# What makes a minibinder better against a DUF3558 domain protein?

The target is a DUF3558 domain-containing protein from Pseudonocardiaceae, and the sequence here may be one domain of it. DUF means "domain of unknown function".

Target: MKTAAFLVLAFLALTGCSSPAPTAAPPSSGTPTSTSTPPGPSRSLAEVDPCALLTGPDLAPILKDTAPDPRRDNADGHIGCAWGDGEFRGVWLSFATGDVPEFKRQVPVGTRQGGVVEELEYTCDVRVDIDGVGIDLRAVASDKVDWCPEATAALTAAVGRLGW

The binder is a 79-residue minibinder made of three helices.

Starting binder: PSPFEEFVQQAYEMVGGRKGYTEKEKRRIVRKLLKRFLREHGLSFLFNEDGDDDDDDDEILNAIIDYTLELVEEKKKNQ

Computed backbone of the complex, before any changes:
């Protein structure tokens, strides 16, 4: 029983390609100290409904045939919405105040400048900051594809509906 | 990376850093990911395709799920 499970794992490892190990570059040590810059006019999060900012067509490039099934996704200091099955395809939109993360690269979000916060094998996380509020969209899908164009397009749609 | 290492990375990206998932929810998600992974590699004979995705009776899948979650937690600690 557990022996059979180990044999399955060993079999998969033996049939995989020998990995040439690309050495990951060491992460840059960014400046750890953050003193918040005074924001411009503040925006109220009390009237924001993140689940109303993206529609099925906006989500379809990421979710494909997966139902959006919007769910509130709130955490300490953040409000947000999650779409998708949470297993194979998902989109998370969140709003928070606080320090702006270091972008790995800049990308336009409509008429504003945003950036890619995290880029992994199945994930792209993009963000734009408007008047002291971070608006972040994370796309995770089980395809090894660059999701950043689709994530950026979805964030752009959400910001457009937000009207800020 | 081996196909299994890619699966573990996918599991990590889906459940590893997310707050608010219970352990039962994480296991359910990893079970579904694992079933698809096994199917894609011609190993669907290891589980019952007709079974409920919440079924905890499959000892082979459960052992792989346990191991996968240990690896996910190890990746989380190394971030």
């Amino acid at each position: 029983m557990k022996t059979a499970a180990f044999l399955v794992l060993a079999f998969l490892a033996l049939t995989g390609c020998s990995s040439p190990a690309p050495t990951a570059a060491p992460p840059s040590s960014g400046t750890p100290t953050s003193t918040s810059t005074p924001p411009g006019p503040s925006r109220s999060l009390a009237e924001v409904d993140p689940c109303a900012l993206l529609t099925g067509p906006d989500l379809a490039p990421i979710l494909k045939d997966t139902a959006p099934d919007p769910r509130r996704d709130n955490a300490d200091g953040h409000i947000g919405c999650a779409w998708g099955d949470g297993e194979f395809r998902g989109v998370w939109l969140s709003f928070a105040t606080g320090d702006v993360p270091e972008f790995k690269r800049q990308v336009p979000v409509g008429t504003r400048q945003g950036g890619v916060v995290e880029e992994l094998e199945y994930t792209c996380d993009v963000r734009v900051d408007i008047d002291g509020v971070g608006i972040d969209l994370r796309a995770v899908a089980s395809d090894k594809v660059d999701w950043c164009p689709e994530a950026t397009a979805a964030l752009t749609a959400a910001v457009g509906r937000l009207g800020w | 990376p081996s196909p299994f290492e890619e699966f573990v990375q996918q599991a990590y990206e889906m459940v590893g850093g997310r707050k608010g998932y219970t352990e039962k929810e994480k296991r359910r998600i990893v079970r579904k990911l694992l079933k698809r992974f096994l199917r894609e590699h011609g190993l669907s004979f290891l589980f019952n395709e007709d079974g409920d995705d919440d079924d905890d009776d499959d000892e082979i899948l459960n052992a792989i799920i346990d191991y996968t979650l240990e690896l996910v937690e190890e990746k989380k600690k190394n971030q």

The site on the target has two halves. One is a greasy helix near the start of the chain, with A4, A5, V8, L9 and L12. The other is a set of strands and loops where F88, W92, Y122 and V140 sit among charged residues such as D73, E87, E121, R138 and K144. In the starting model, helix 1 of the binder runs along the strands and reaches L9, helix 2 covers E87, F88 and L12, and helix 3 lies on the target's helix.

Everything below is computed, the structures and the verdicts alike: a prediction model's interface score, not a lab assay, decides whether a mutant counts as better or worse. Each mutant is compared with the working design, meaning the best one so far.

## E6→H

If E6→H is made, the binder is predicted to bind the target worse. E6 is on helix 1 of the binder, where it forms a salt bridge with the target's K144. H6 can't be placed reliably in the model, so its new contacts are unknown. A likely reason is charge: histidine is neutral or positive, so it can't replace an acid opposite a lysine. The working design keeps E6.

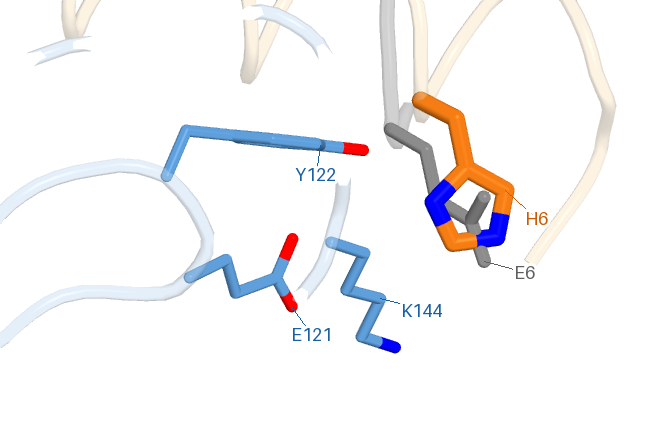
Close-up of E6→H, old side chain gray and new one orange, with the target's E121, Y122 and K144 in blue. These views use one predicted model apiece and draw its polar contacts as dashes; the text follows the consensus of the predictions, so the two can differ.

## S2→T/Q10→F

S2→T/Q10→F leaves the binder's predicted hold on the target much tighter than the working design's. Position 2, in the loop before helix 1, has no steady target contact before or after. Position 10, on helix 1, changes a lot: Q10 touches only Y122, while F10 packs against F88, Y122, V140, A141 and S142. M14 gives up its contact with F88. The contacts point to F10, probably because an aromatic ring suits this mostly nonpolar patch better than an amide, but the two edits are only tested together here. Both are carried forward.

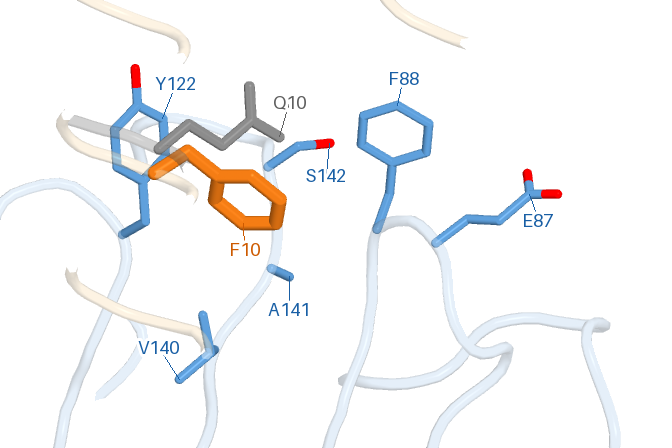
Close-up of Q10→F with the target's E87, F88, Y122, V140, A141 and S142.

## E6→D

Predicted affinity for the E6→D variant goes up. D6 keeps the salt bridge with K144, though it also sits near E121, which has the same charge. Elsewhere, the binder's K32 gains a salt bridge with E87, and Y21 loses a hydrogen bond to W92. Nothing at position 6 itself clearly accounts for the gain. The new K32 pairing may contribute, but that is a guess. D6 joins the working design.

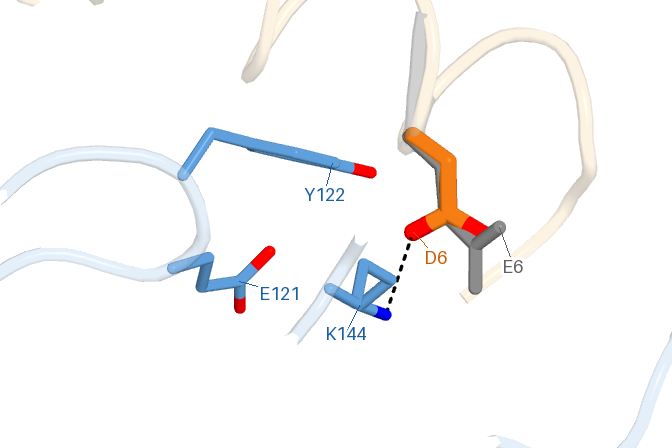
Close-up of E6→D, the old binder laid onto the new pose, with the target's E121, Y122 and K144.

## L33→D

L33→D / the target: predicted unfavorable. L33 is on helix 2 and rests against F88. D33 still touches F88, so the contact survives and only its character changes. The likely problem is a negative charge where a greasy side chain met an aromatic ring. L33 stays.

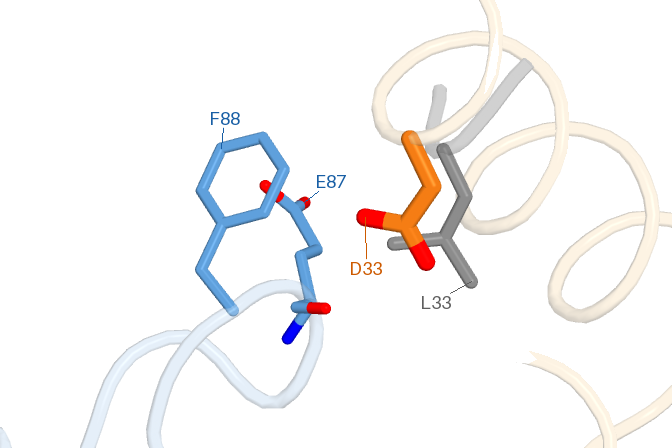
Close-up of L33→D with the target's E87 and F88.

## M14→F

Introducing M14→F into the binder is expected to lower its affinity for the target. M14, on helix 1, packs against G86, E87, F88, W92 and V140. F14 keeps W92 and V140 but trades the other three for R89 and G90. Around it, E13 gains a hydrogen bond from its backbone to R138, L33 touches G86, and the salt bridge to E87 passes from K32 to R36. Perhaps the stiffer ring can't follow this surface as flexible methionine does. M14 is retained.

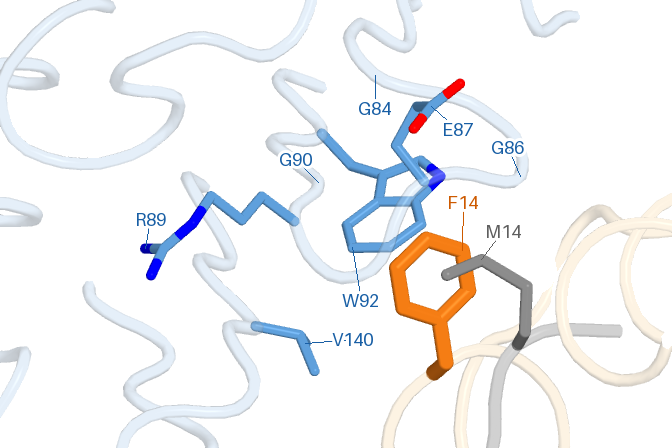
Close-up of M14→F with the target's G84, G86, E87, R89, G90, W92 and V140.

## L43→W

If L43→W is made, the model expects the binder to bind the target worse. L43 sits in the loop after helix 2 and packs against F11 and L12 on the target's helix. W43 keeps F11 and loses L12. Tryptophan is much larger than leucine, so crowding is a plausible cause. The working design is unchanged.

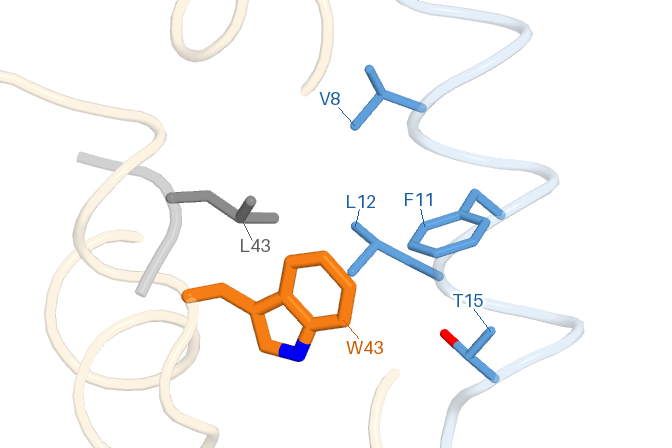
Close-up of L43→W with the target's V8, F11, L12 and T15.

## E13→G

E13→G leaves the binder's hold on the target far looser than before, by prediction. On helix 1, the E13 side chain packs against L120, E121 and Y122, hydrogen-bonds to the backbone of E121, Y122 and T123, and also bonds to the T123 side chain. All of this outweighs a drawback, its closeness to the like-charged E121. G13 has only a backbone hydrogen bond to R138. D6 picks up Y122 and Y12 picks up E118, while L33 loses F88. The simplest reading is that glycine has no side chain to do E13's work. E13 remains.

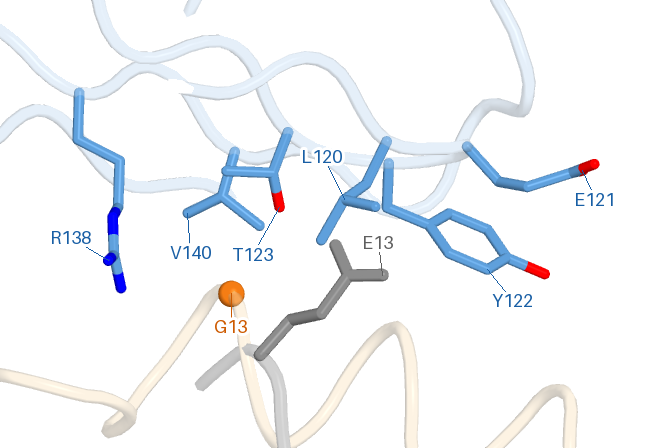
Close-up of E13→G with the target's L120, E121, Y122, T123, R138 and V140.

## F10→Y

Predicted affinity for the F10→Y variant stays about the same. Y10 keeps F10's contacts with F88, Y122, A141 and S142, adds E87 and V140, and its side chain hydrogen-bonds to the backbone of E87 and F88. That looks like an improvement, yet the prediction shows none, and the contacts don't say why. The ring is common to both residues, which may be what counts. F10 stays in the working design.

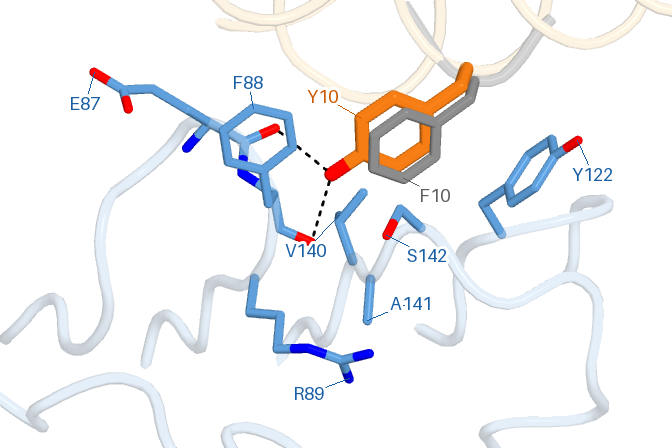
Close-up of F10→Y with the target's E87, F88, R89, Y122, V140, A141 and S142.

## F10→M

F10→M / the target: strongly unfavorable, according to the model. M10 holds on to Y122 and S142 but loses F88 and A141. This edit stands alone, so the drop belongs to position 10. Methionine is greasy too, which suggests that hydrophobicity isn't enough here and that the flat aromatic ring matters. F10 is kept.

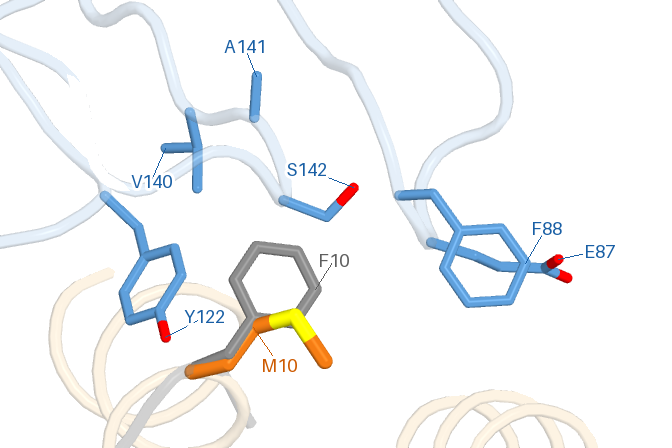
Close-up of F10→M with the target's E87, F88, Y122, V140, A141 and S142.

## R18→N

Introducing R18→N into the binder roughly keeps its predicted affinity for the target. R18 lies in the loop after helix 1, with a salt bridge to D73 and packing on W92. N18 has no steady target contact. Its neighbor K19 moves onto W92 and R138, despite sharing R138's positive charge. K19's new packing may make up for part of the loss. The working design still carries R18.

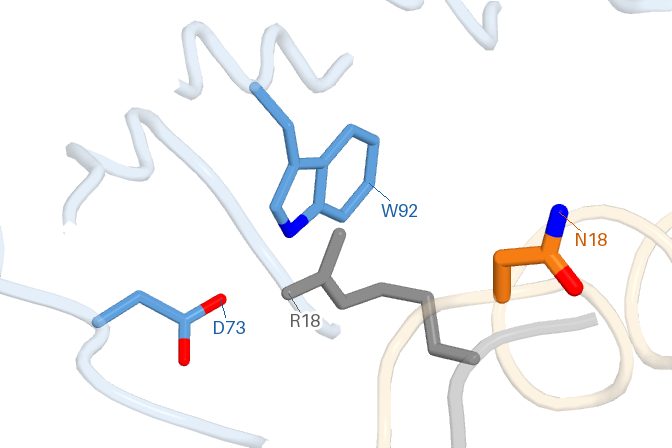
Close-up of R18→N with the target's D73 and W92.

## L33→R/I64→L

If L33→R/I64→L is made, the binder is predicted to bind the target worse. R33, on helix 2, still packs against F88. On helix 3, I64 touches A5 and V8, and L64 touches nothing steadily. Y21 gains a side-chain hydrogen bond to the backbone of G86, while R18 ends up near the like-charged R138. The pair can't be split, but L33→D also did worse alone, so a charge of either sign may suit the spot beside F88 poorly. Neither edit is adopted.

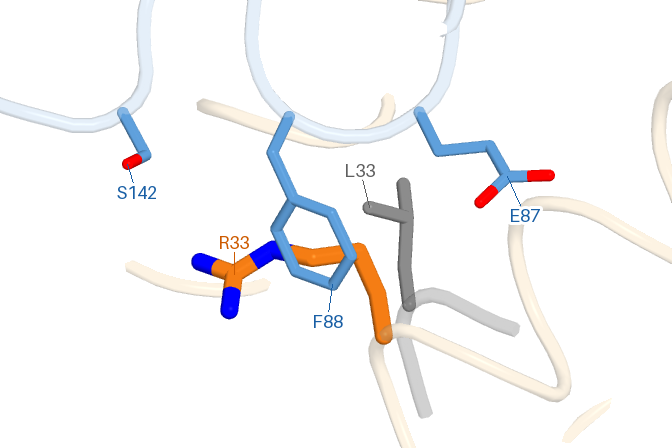
Close-up of L33→R with the target's E87, F88 and S142.

## K32→R/L43→K

K32→R/L43→K leaves the binder's predicted hold on the target about as it was. R32, on helix 2, repeats what K32 does, packing against E87 and forming a salt bridge with it, as expected from another positive side chain. K43 loses the contacts with F11 and L12, at no visible cost in the combined result. The working design doesn't change.

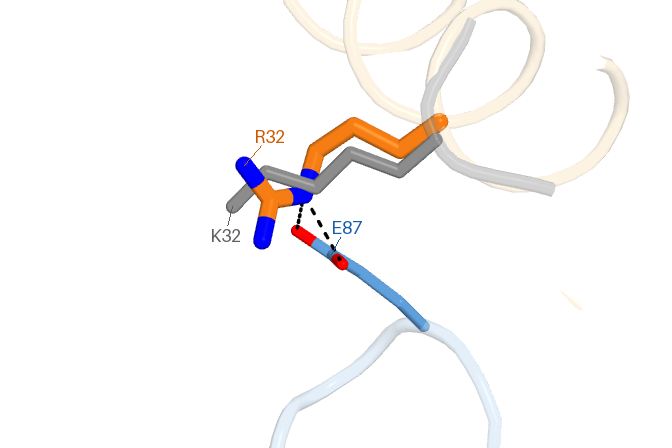
Close-up of K32→R with the target's E87.

## L33→Q/R36→L

Predicted affinity for the L33→Q/R36→L variant goes up. Both positions are on helix 2 and both keep their contact with F88. The Q33 side chain adds a hydrogen bond to the backbone of E87. Elsewhere, T2 now touches A13, I60 touches A4, and E13 is no longer crowded by E121. One reading is that glutamine is polar without being charged, so it can bond beside E87 and still lie against F88. How much L36 adds is unknown, since the edits came together. Both enter the working design.

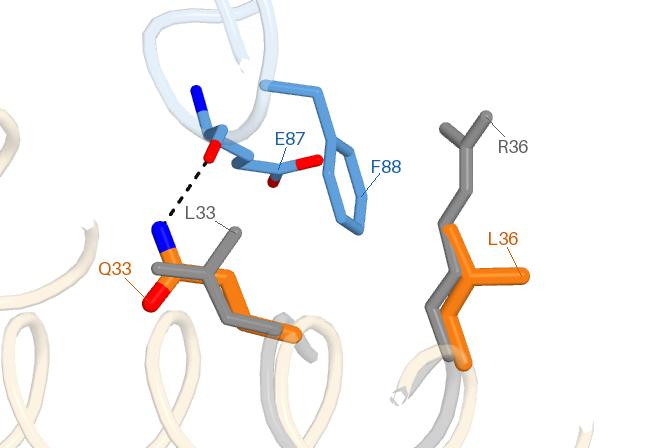
Close-up of L33→Q/R36→L with the target's E87 and F88.

## F4→W/F37→L

F4→W/F37→L / the target: no real effect predicted. W4, on helix 1, keeps L9 and adds L12. L37, on helix 2, keeps L12. I64 gains L9, while M14 loses R89 and L43 loses L12. All four side chains are hydrophobic, which probably explains why this greasy surface accepts the swap. F4 and F37 stay.

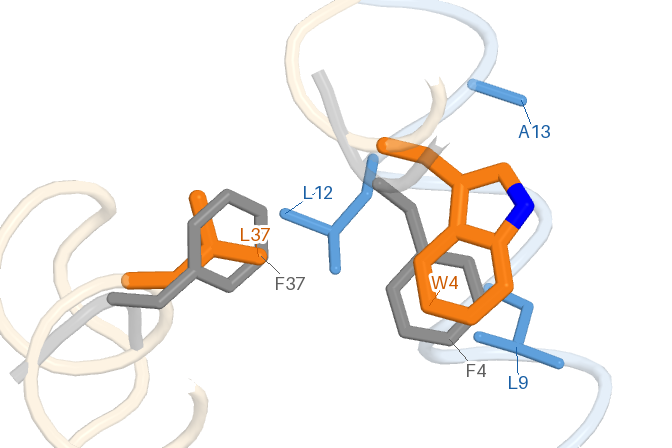
Close-up of F4→W/F37→L with the target's L9, L12 and A13.

## T2→S/F10→Q

Introducing T2→S/F10→Q into the binder is predicted to lower its affinity for the target sharply. Before the change, T2 touches A13, and F10 packs against F88, Y122, A141 and S142. Neither new side chain can be placed reliably, so there are no new contacts to compare. Losing the ring at position 10 is the likelier cause, given how F10→M fared, though S2 may contribute. T2 and F10 remain.

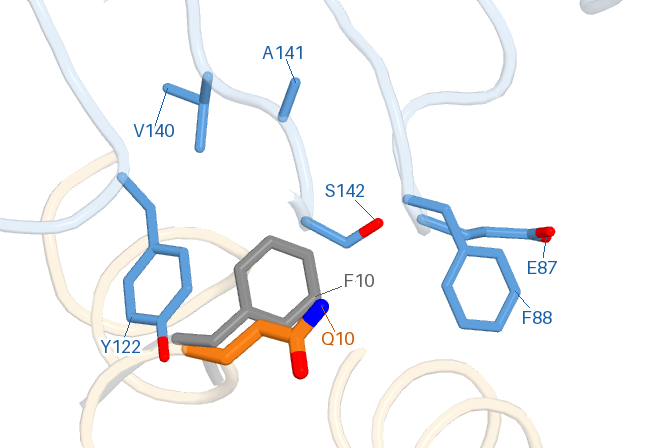
Close-up of F10→Q, the variant laid onto the earlier design's pose, with the target's E87, F88, Y122, V140, A141 and S142.

## F7→M

If F7→M is made, the binder is expected to bind the target far worse. Yet position 7, on helix 1, has no steady target contact with either residue. The changes are elsewhere: M14 loses R89, R28 loses its salt bridge with E87, I29 loses its packing on E87, and K19 gains H78. F7 may help hold the binder's own helices together, but the interface contacts can't confirm that. F7 stays.

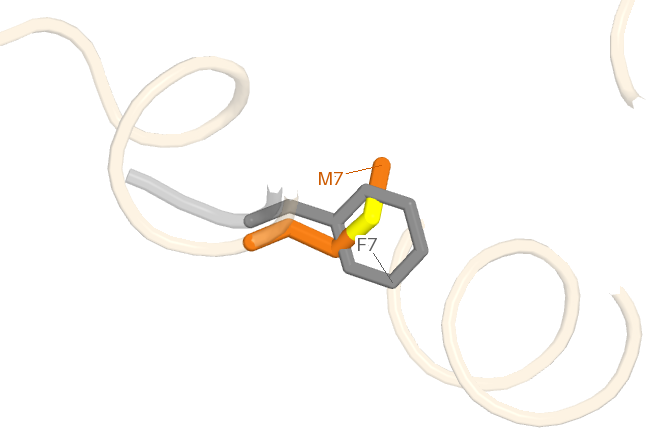
Close-up of F7→M, the old binder laid onto the new pose, with no target residue close enough to be drawn.

## The best design overall

The best design is the starting binder with S2→T, E6→D, Q10→F, L33→Q and R36→L. It is predicted to bind far better than the start.

Final binder: PTPFEDFVQFAYEMVGGRKGYTEKEKRRIVRKQLKLFLREHGLSFLFNEDGDDDDDDDEILNAIIDYTLELVEEKKKNQ

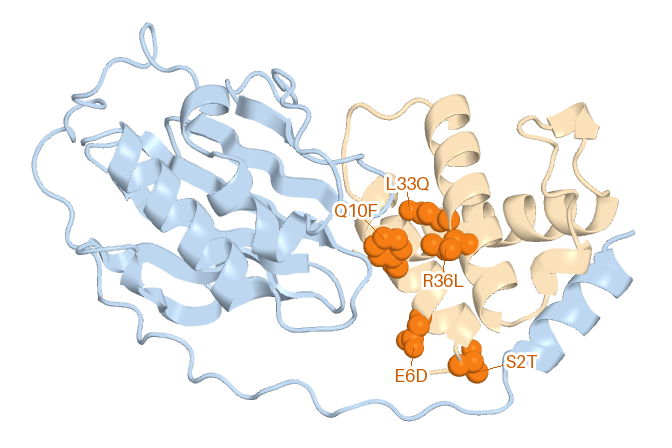
The whole final complex, target pale blue and binder pale orange, with the side chains that differ from the start as orange spheres.

## What this target wants from a binder

The predictions favor an aromatic ring at position 10, set among F88, Y122, A141 and S142. Phenylalanine and tyrosine do about equally well, methionine does far worse, and glutamine did far worse alongside T2→S. They also favor keeping E13, whose side chain bonds along E121 to T123, and M14, which does better than phenylalanine there.

Position 6 calls for an acid facing K144, with aspartate ahead of glutamate and histidine a poor choice. Position 32 works with either positive side chain against E87, although arginine was only tried together with L43→K. At position 33, beside F88, avoid a charge. Glutamine looks good there, but only as tested with L36.

Against the target's helix, positions 4 and 37 seem to need only something hydrophobic. Position 43 tolerated lysine in a pair but not bulky tryptophan. R18 looks replaceable, despite its salt bridge. Finally, leave F7 alone: a residue that never touches the target can still matter to the prediction.